Designing a minibinder against a Bacillales SH3b domain-containing protein

The target, an SH3b domain-containing protein from Bacillales: MFKKVALSIASVAVAGTVLFAGQSVTEAKFYPVQKTGSGLDLRTTPTINGLRTESNIPDGTQLWLYCYVNGESYMGTKVWDYVDDNGYSGEVDYGYAPDYFIKTGSSKPVVGYCSF

The starting binder: QISEEFKEKLFAALPEDHELIKKLKEKGISKESIKEIKKEADKLLKSTEDEEEAQAILKMIRIMREALQ

Computed backbone of the complex, before any changes:
Amino acid sequence: MFKKVALSIASVAVAGTVLFAGQSVTEAKFYPVQKTGSGLDLRTTPTINGLRTESNIPDGTQLWLYCYVNGESYMGTKVWDYVDDNGYSGEVDYGYAPDYFIKTGSSKPVVGYCSF
Amino acid sequence: QISEEFKEKLFAALPEDHELIKKLKEKGISKESIKEIKKEADKLLKSTEDEEEAQAILKMIRIMREALQ
Repeated sequence: MFKKVALSIASVAVAGTVLFAGQSVTEAKFYPVQKTGSGLDLRTTPTINGLRTESNIPDGTQLWLYCYVNGESYMGTKVWDYVDDNGYSGEVDYGYAPDYFIKTGSSKPVVGYCSF
Repeated sequence: QISEEFKEKLFAALPEDHELIKKLKEKGISKESIKEIKKEADKLLKSTEDEEEAQAILKMIRIMREALQ
């Protein structure tokens, strides 16, 4: 049960805006990219050298977080988040990113495990 | 590319009566139709209230992306 943590990050303002716009019928799951310096790559596998589905997403970019898996350890955690890039480069791209780079406010998963 | 195995996986992602599956049947499977249907899937994923449907749509999107690479 992680919905409370997701609401505490920046979700009140974002959730209000999204609920008003009607695009998010669930609780807001947007989280910014953090700590990359040079941009975030999304991967087809939860591994540091997996094929990229997107690259160079800037710190601060809001991504939609769907679920998590355990993958290759990075910066002390095995948690990888399955996200979409929110159309950063045009079309919506999906992929895995180390949880370390997703500003959820928690070192533990804030979403459920991916069922696929 | 667009093999029979790929088509089977794609049609299995959602129930036969699902809107996205009906569109696949109507339009046929090509890179062009997959691009169109993926755009609809992206929108539907953000608006659905059903978590099971959302997970199934995510699975379908992952399969469709393989064809678009």

Nothing here is measured in a laboratory: every structure and every effect on binding is a model's prediction.

What happens when R62→A shortens a side chain on the binder's helix 4?

Prediction: The variant ranks about level with the starting design, which remains the reference, the best design so far. Alanine loses most of arginine's packing against target Y82 and F116, but the binder shifts and its E51 gains hydrogen bonds to the backbone of target V25 and T26, which may compensate.

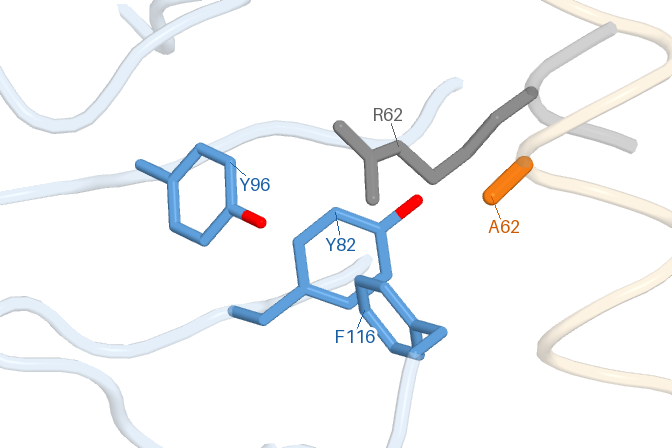
R62→A, with the old side chain in gray, the new one in orange, and target Y82, Y96 and F116 in blue. Here and below, any dashes link polar atoms that lie close in one sampled model; a bond that most other predictions lack is treated as absent in the text.

How does a hydrophobic mutation on helix 3, D42→I, fare?

Prediction: It ranks worse. Aspartate lies against target V92 and Y94 and hydrogen-bonds to the tyrosine. Isoleucine's side chain cannot make that bond, which may be why the binder has no reliable placement.

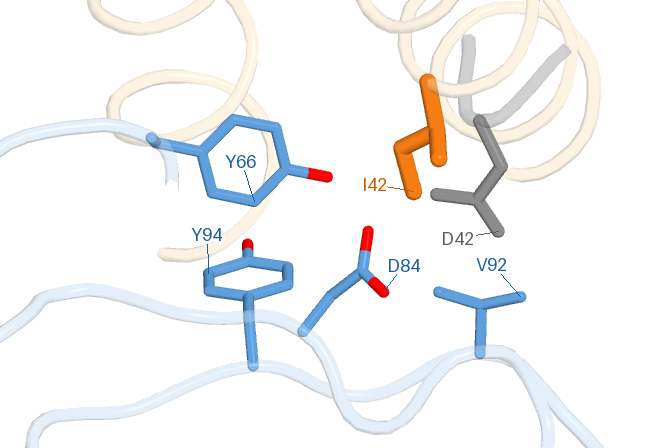
D42→I beside target Y66, D84, V92 and Y94.

What about L45→F on helix 3, with E49→L in the following loop?

Prediction: The calculation disfavors the pair, and the binding geometry is uncertain. In the reference, binder L45 rests against target Y66 and Y94, while E49 has no lasting partner. Phenylalanine may crowd those tyrosines, though either mutation could be responsible.

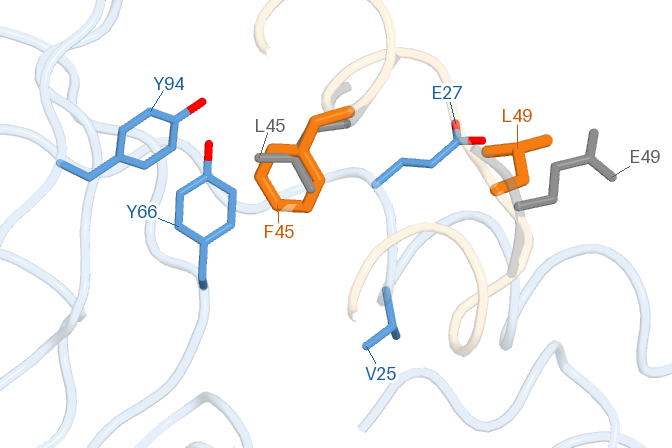
L45→F and E49→L with target V25, E27, Y66 and Y94.

Where does D42→M rank when joined by Q55→S on helix 4?

Prediction: Lower than the reference, with no dependable model of the complex. Methionine cannot reproduce aspartate's hydrogen bond to target Y94, and serine has less reach than the glutamine that bonds to target S115. Both could matter.

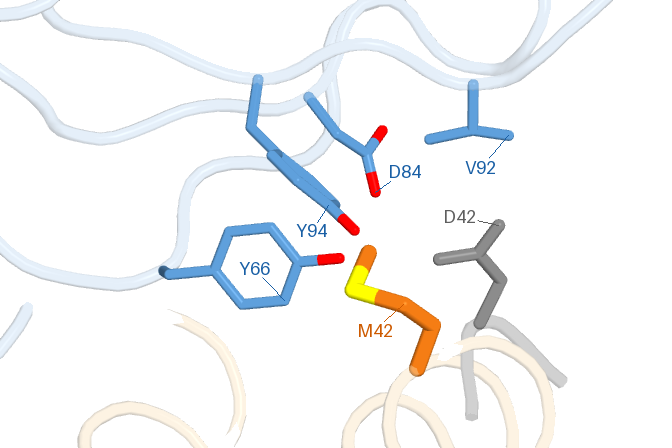
D42→M among target Y66, D84, V92 and Y94.

Suppose D42→S is paired with R62→H. What then?

Prediction: This variant ranks far better and becomes the reference. Serine keeps the hydrogen bond to target Y94 while leaving V92, and histidine retains target F116 while leaving Y82. The binder shifts: its K38 trades a bond to the backbone of target V92 for a salt bridge with D93, and its E51 engages target V25. Smaller polar side chains may allow this reseating, but neither mutation can be credited alone.

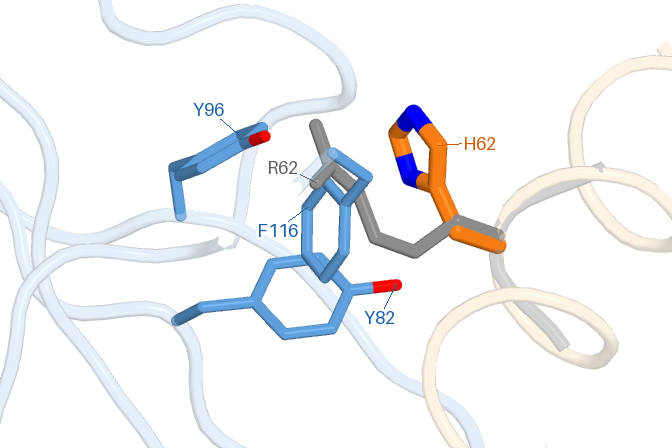
R62→H near target Y82, Y96 and F116, with the old binder superimposed on the new pose.

What follows from I61→E, H62→F and R65→K, all on helix 4?

Prediction: The variant ranks far worse and cannot be placed with confidence. Binder I61 and R65 both lean on target Y94, R65 also pairs with target D93, and H62 meets target F116. Putting glutamate's charge against an aromatic ring is one plausible cost.

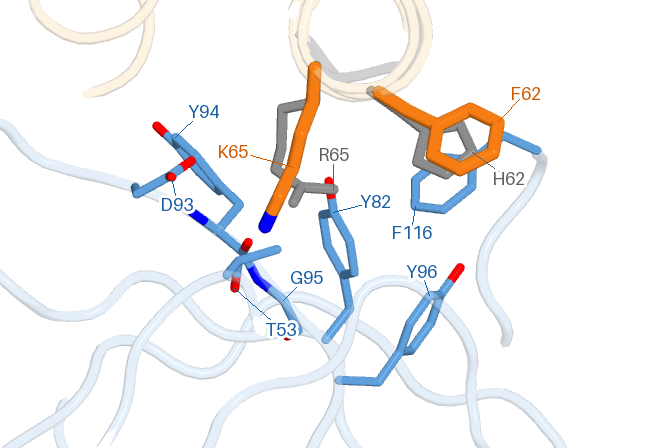
R65→K and H62→F overlaid on the earlier pose, near target T53, Y82, D93, Y94 and F116.

How does the binder respond to D17→Q in a loop and K46→R on helix 3?

Prediction: It ranks far lower, with no trustworthy docking. Binder D17 has no stable target contact, while K46 lies against target W64 and forms a salt bridge with D84. Arginine keeps that charge, so the contacts leave the drop unexplained.

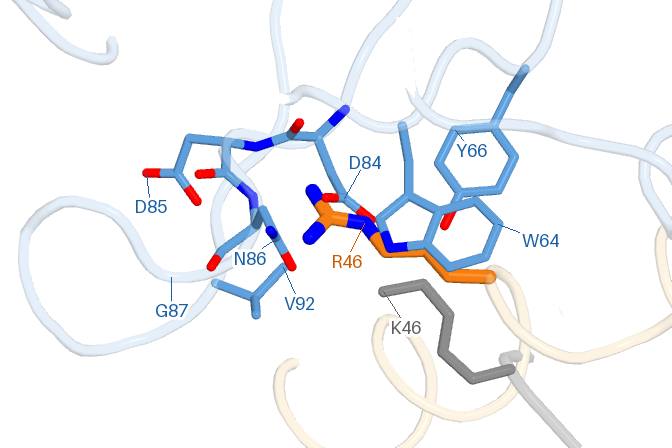
K46→R overlaid on the earlier pose, near target W64, Y66, D84 and N86.

And if K46→R comes with A54→M on helix 4 instead?

Prediction: This pair ranks worse than the reference. Arginine keeps target W64 and D84 and adds F30 and N86. Methionine meets target Y66 where alanine touched V25, and binder E51 loses hydrogen bonds to target S24 and V25. Loosening the hold on that loop may outweigh the gains.

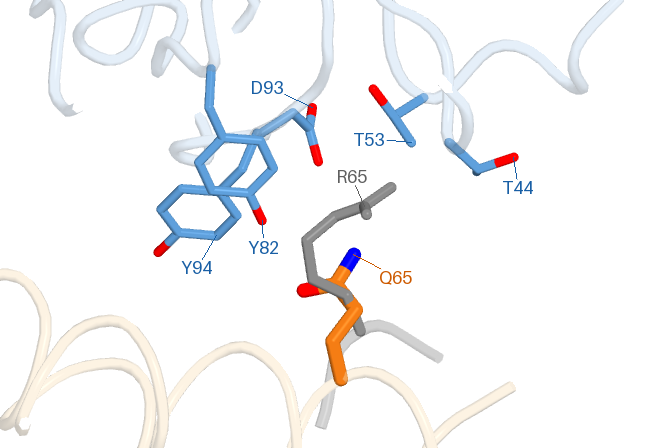
R65→Q



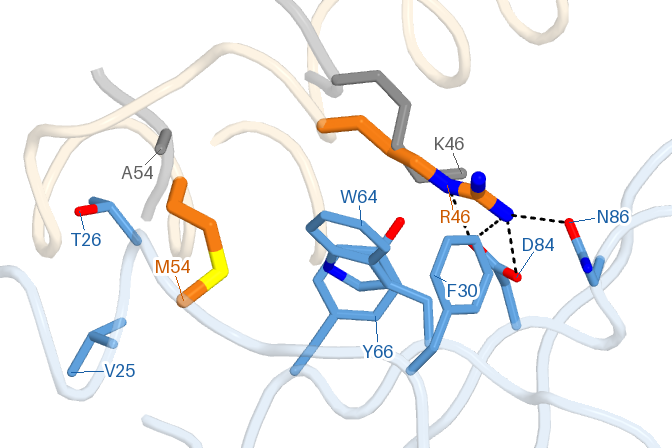
K46→R and A54→M with target V25, F30, W64, Y66, D84 and N86.

What does L45→V do on its own?

Prediction: It is strongly disfavored, and the binder's position becomes uncertain. Leucine reaches target Y66; valine, shorter and less suited to a helix, probably supports that contact poorly.

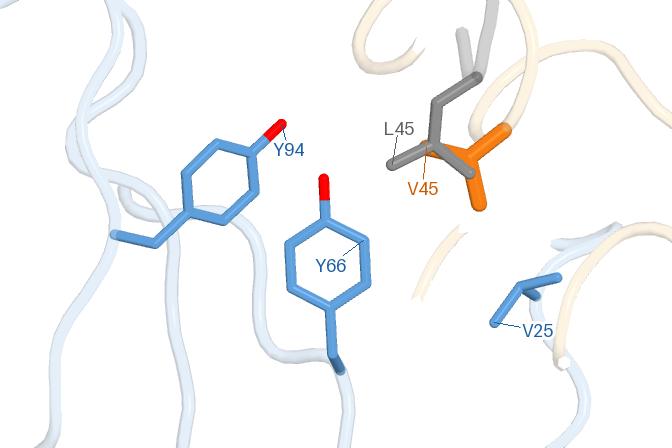
L45→V beside target V25, Y66 and Y94.

What if D17→Q and K46→R return, together with E66→I on the binder's helix 4?

Prediction: The variant ranks better, and all three mutations enter the reference. Arginine preserves lysine's contacts with target W64 and D84 and adds hydrogen bonds to target Y66 and N86. Yet only E66→I separates this variant from the pair that ranks far lower. Neither binder Q17 nor I66 touches the target consistently, so isoleucine's benefit in this setting is presumably indirect.

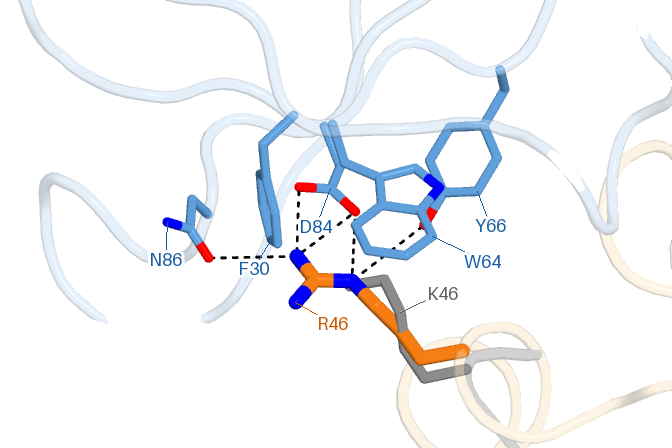
K46→R among target F30, W64, Y66, D84 and N86.

How do R46→Q, E51→R on helix 4, and I61→E fare together?

Prediction: They rank far worse, leaving the complex ill-defined. Glutamine removes the charge that pairs with target D84, arginine replaces a hydrogen-bond acceptor facing target S24, V25 and T26, and glutamate replaces a hydrophobic partner of target Y94. Any of these could contribute.

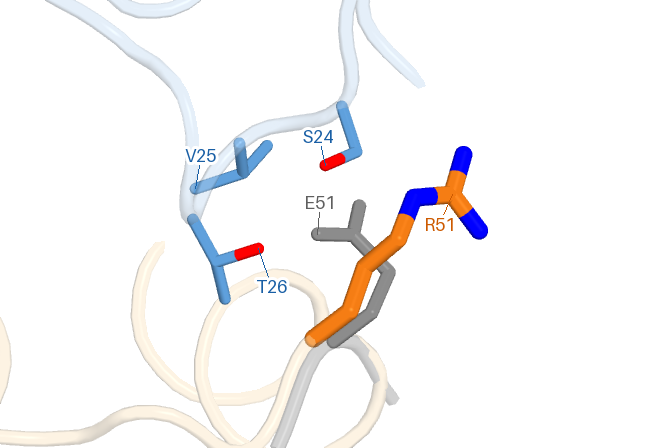
E51→R overlaid on the earlier pose, near target S24, V25 and T26.

What is the effect of K38→A on helix 3?

Prediction: The ranking falls far below the reference, and no reliable arrangement emerges. Lysine forms a salt bridge with target D93 and lies along Y94. Alanine has neither the charge nor the length, suggesting that these contacts help anchor the binder.

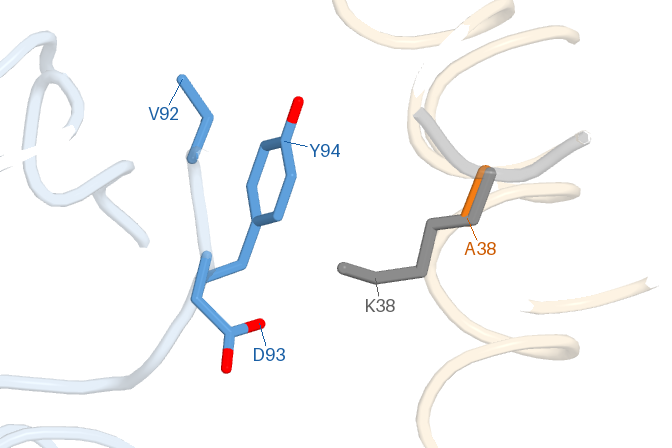
K38→A overlaid on the earlier pose, near target V92, D93 and Y94.

And what is the effect of R65→T on helix 4?

Prediction: It ranks higher and becomes the reference. Arginine rests against target T53, whereas threonine meets T44, and binder K39 picks up target V92. A compact side chain may fit this edge of the site more easily than a long, charged one.

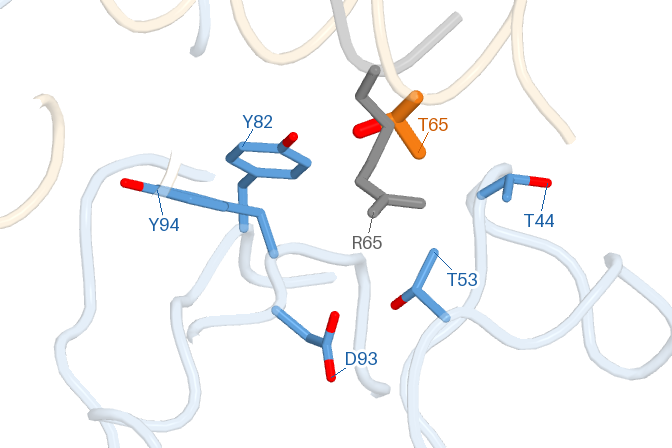
R65→T with target T44, T53, Y82, D93 and Y94.

Where do K35→R and L45→V on helix 3, plus Q55→M, leave the design?

Prediction: It ranks worse. Arginine still touches target E91 and valine still touches target Y66, but methionine exchanges glutamine's contacts with target V25 and S115 for C67. The binder moves, and its K38 loses a salt bridge with target E91. The lost polar contacts may explain the decline.

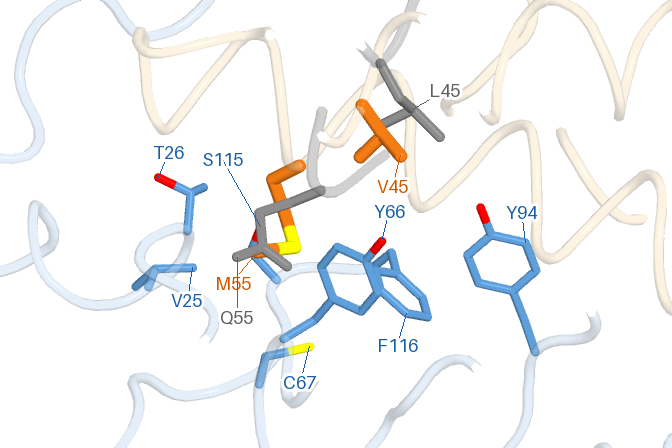
Q55→M and L45→V near target V25, Y66, C67 and S115, with the old binder superimposed on the new pose.

What does Q55→S do by itself?

Prediction: The calculation strongly disfavors it. Serine keeps the hydrogen bond to target S115 but loses the packing against V25, and the binder shifts, parting its K35 and K38 from target E91. Glutamine's length therefore seems to matter along with its polar tip.

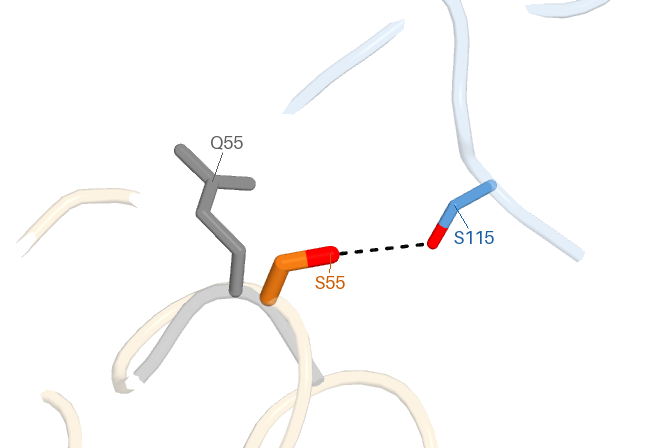
Q55→S near target S115, with the old binder superimposed on the new pose.

How does Q55→M fare alongside I57→L on the same helix?

Prediction: The variant ranks far lower. Methionine only grazes target V25 and S115, and binder position 57 has no regular partner before or after. The binder again shifts, and its K35 and K38 lose target E91. Length without glutamine's amide may be insufficient, although an internal effect of I57→L remains possible.

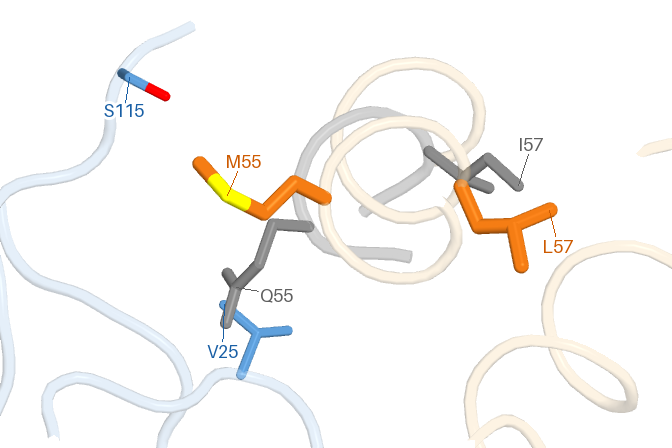
Q55→M and I57→L near target V25 and S115, with the old binder superimposed on the new pose.

What comes of combining K35→R, A54→M and Q55→M?

Prediction: This combination ranks far worse. In the displaced binder, R35 lacks lysine's contact with target E91, M54 lacks alanine's with target V25, and M55 merely brushes target S115. Both variants carrying A54→M lose ground, hinting at limited room beside V25, though neither isolates it.

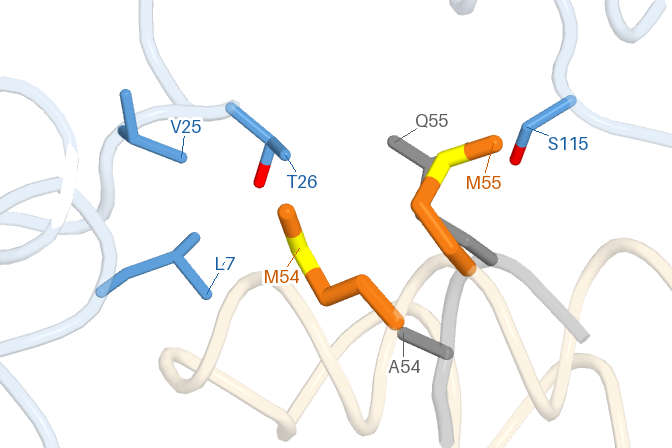
Q55→M and A54→M near target L7, V25, T26 and S115, with the old binder superimposed on the new pose.

What about R46→L and T65→N, with Q69→L at the binder's C-terminus?

Prediction: They are strongly disfavored, and the binder's placement is unresolved. Leucine cannot reproduce arginine's salt bridge to target D84 or its hydrogen bonds to Y66 and N86, a likely cost. The other mutations alter side chains that touch target T44 and L51, and may share the blame.

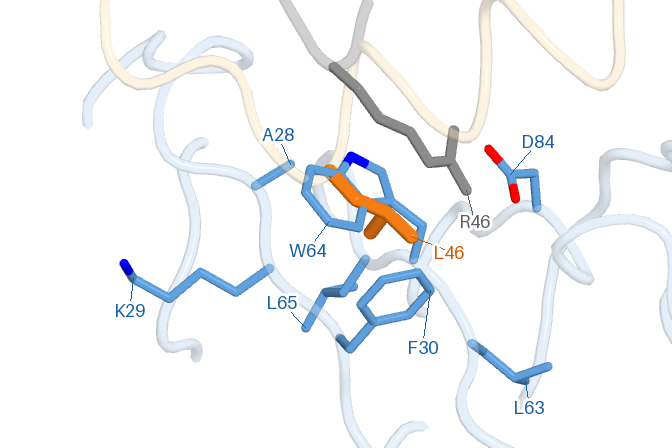
R46→L overlaid on the earlier pose, near target F30, W64 and D84.

The best design overall carries D17→Q, D42→S, K46→R, R62→H, R65→T and E66→I. It ranks far better than the start, and its interface is predicted with confidence.

Its sequence: QISEEFKEKLFAALPEQHELIKKLKEKGISKESIKEIKKEASKLLRSTEDEEEAQAILKMIHIMTIALQ

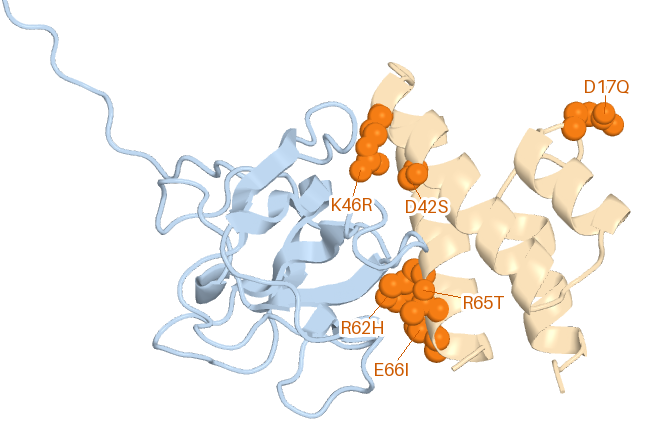
The whole final complex, with the target in pale blue, the binder in pale orange and the side chains that differ from the start as orange spheres.

One further comparison belongs between the D17→Q, K46→R variant and the K46→R, A54→M variant: S42→W, E49→A and R65→Q together rank far worse than the reference of that stage, with no reliable placement. Tryptophan may be too bulky where serine bonds to target Y94, though the other mutations could contribute.

So what does this target want from a binder? On helix 3, the predictions favor lysine at 38 for target E91 and D93, a small polar residue at 42 beside target Y94, leucine at 45 against target Y66, and arginine at 46 for target W64, D84 and N86. On helix 4, they favor glutamate at 51 and alanine at 54 along the target's S24 to T26 loop, glutamine at 55 spanning target V25 and S115, hydrophobic L58 and I61 against the target's aromatic rings, histidine at 62 among target Y82, Y96 and F116, and compact threonine at 65. Isoleucine at binder position 66 appears to help indirectly.

The predictions most clearly disfavor shortening binder K38, L45 or Q55 and making position 42 hydrophobic. With less certainty, since the mutations come in groups, they also disfavor bulk at 54, a negative charge at 61, charge reversal at 51 and loss of the positive charge at 46.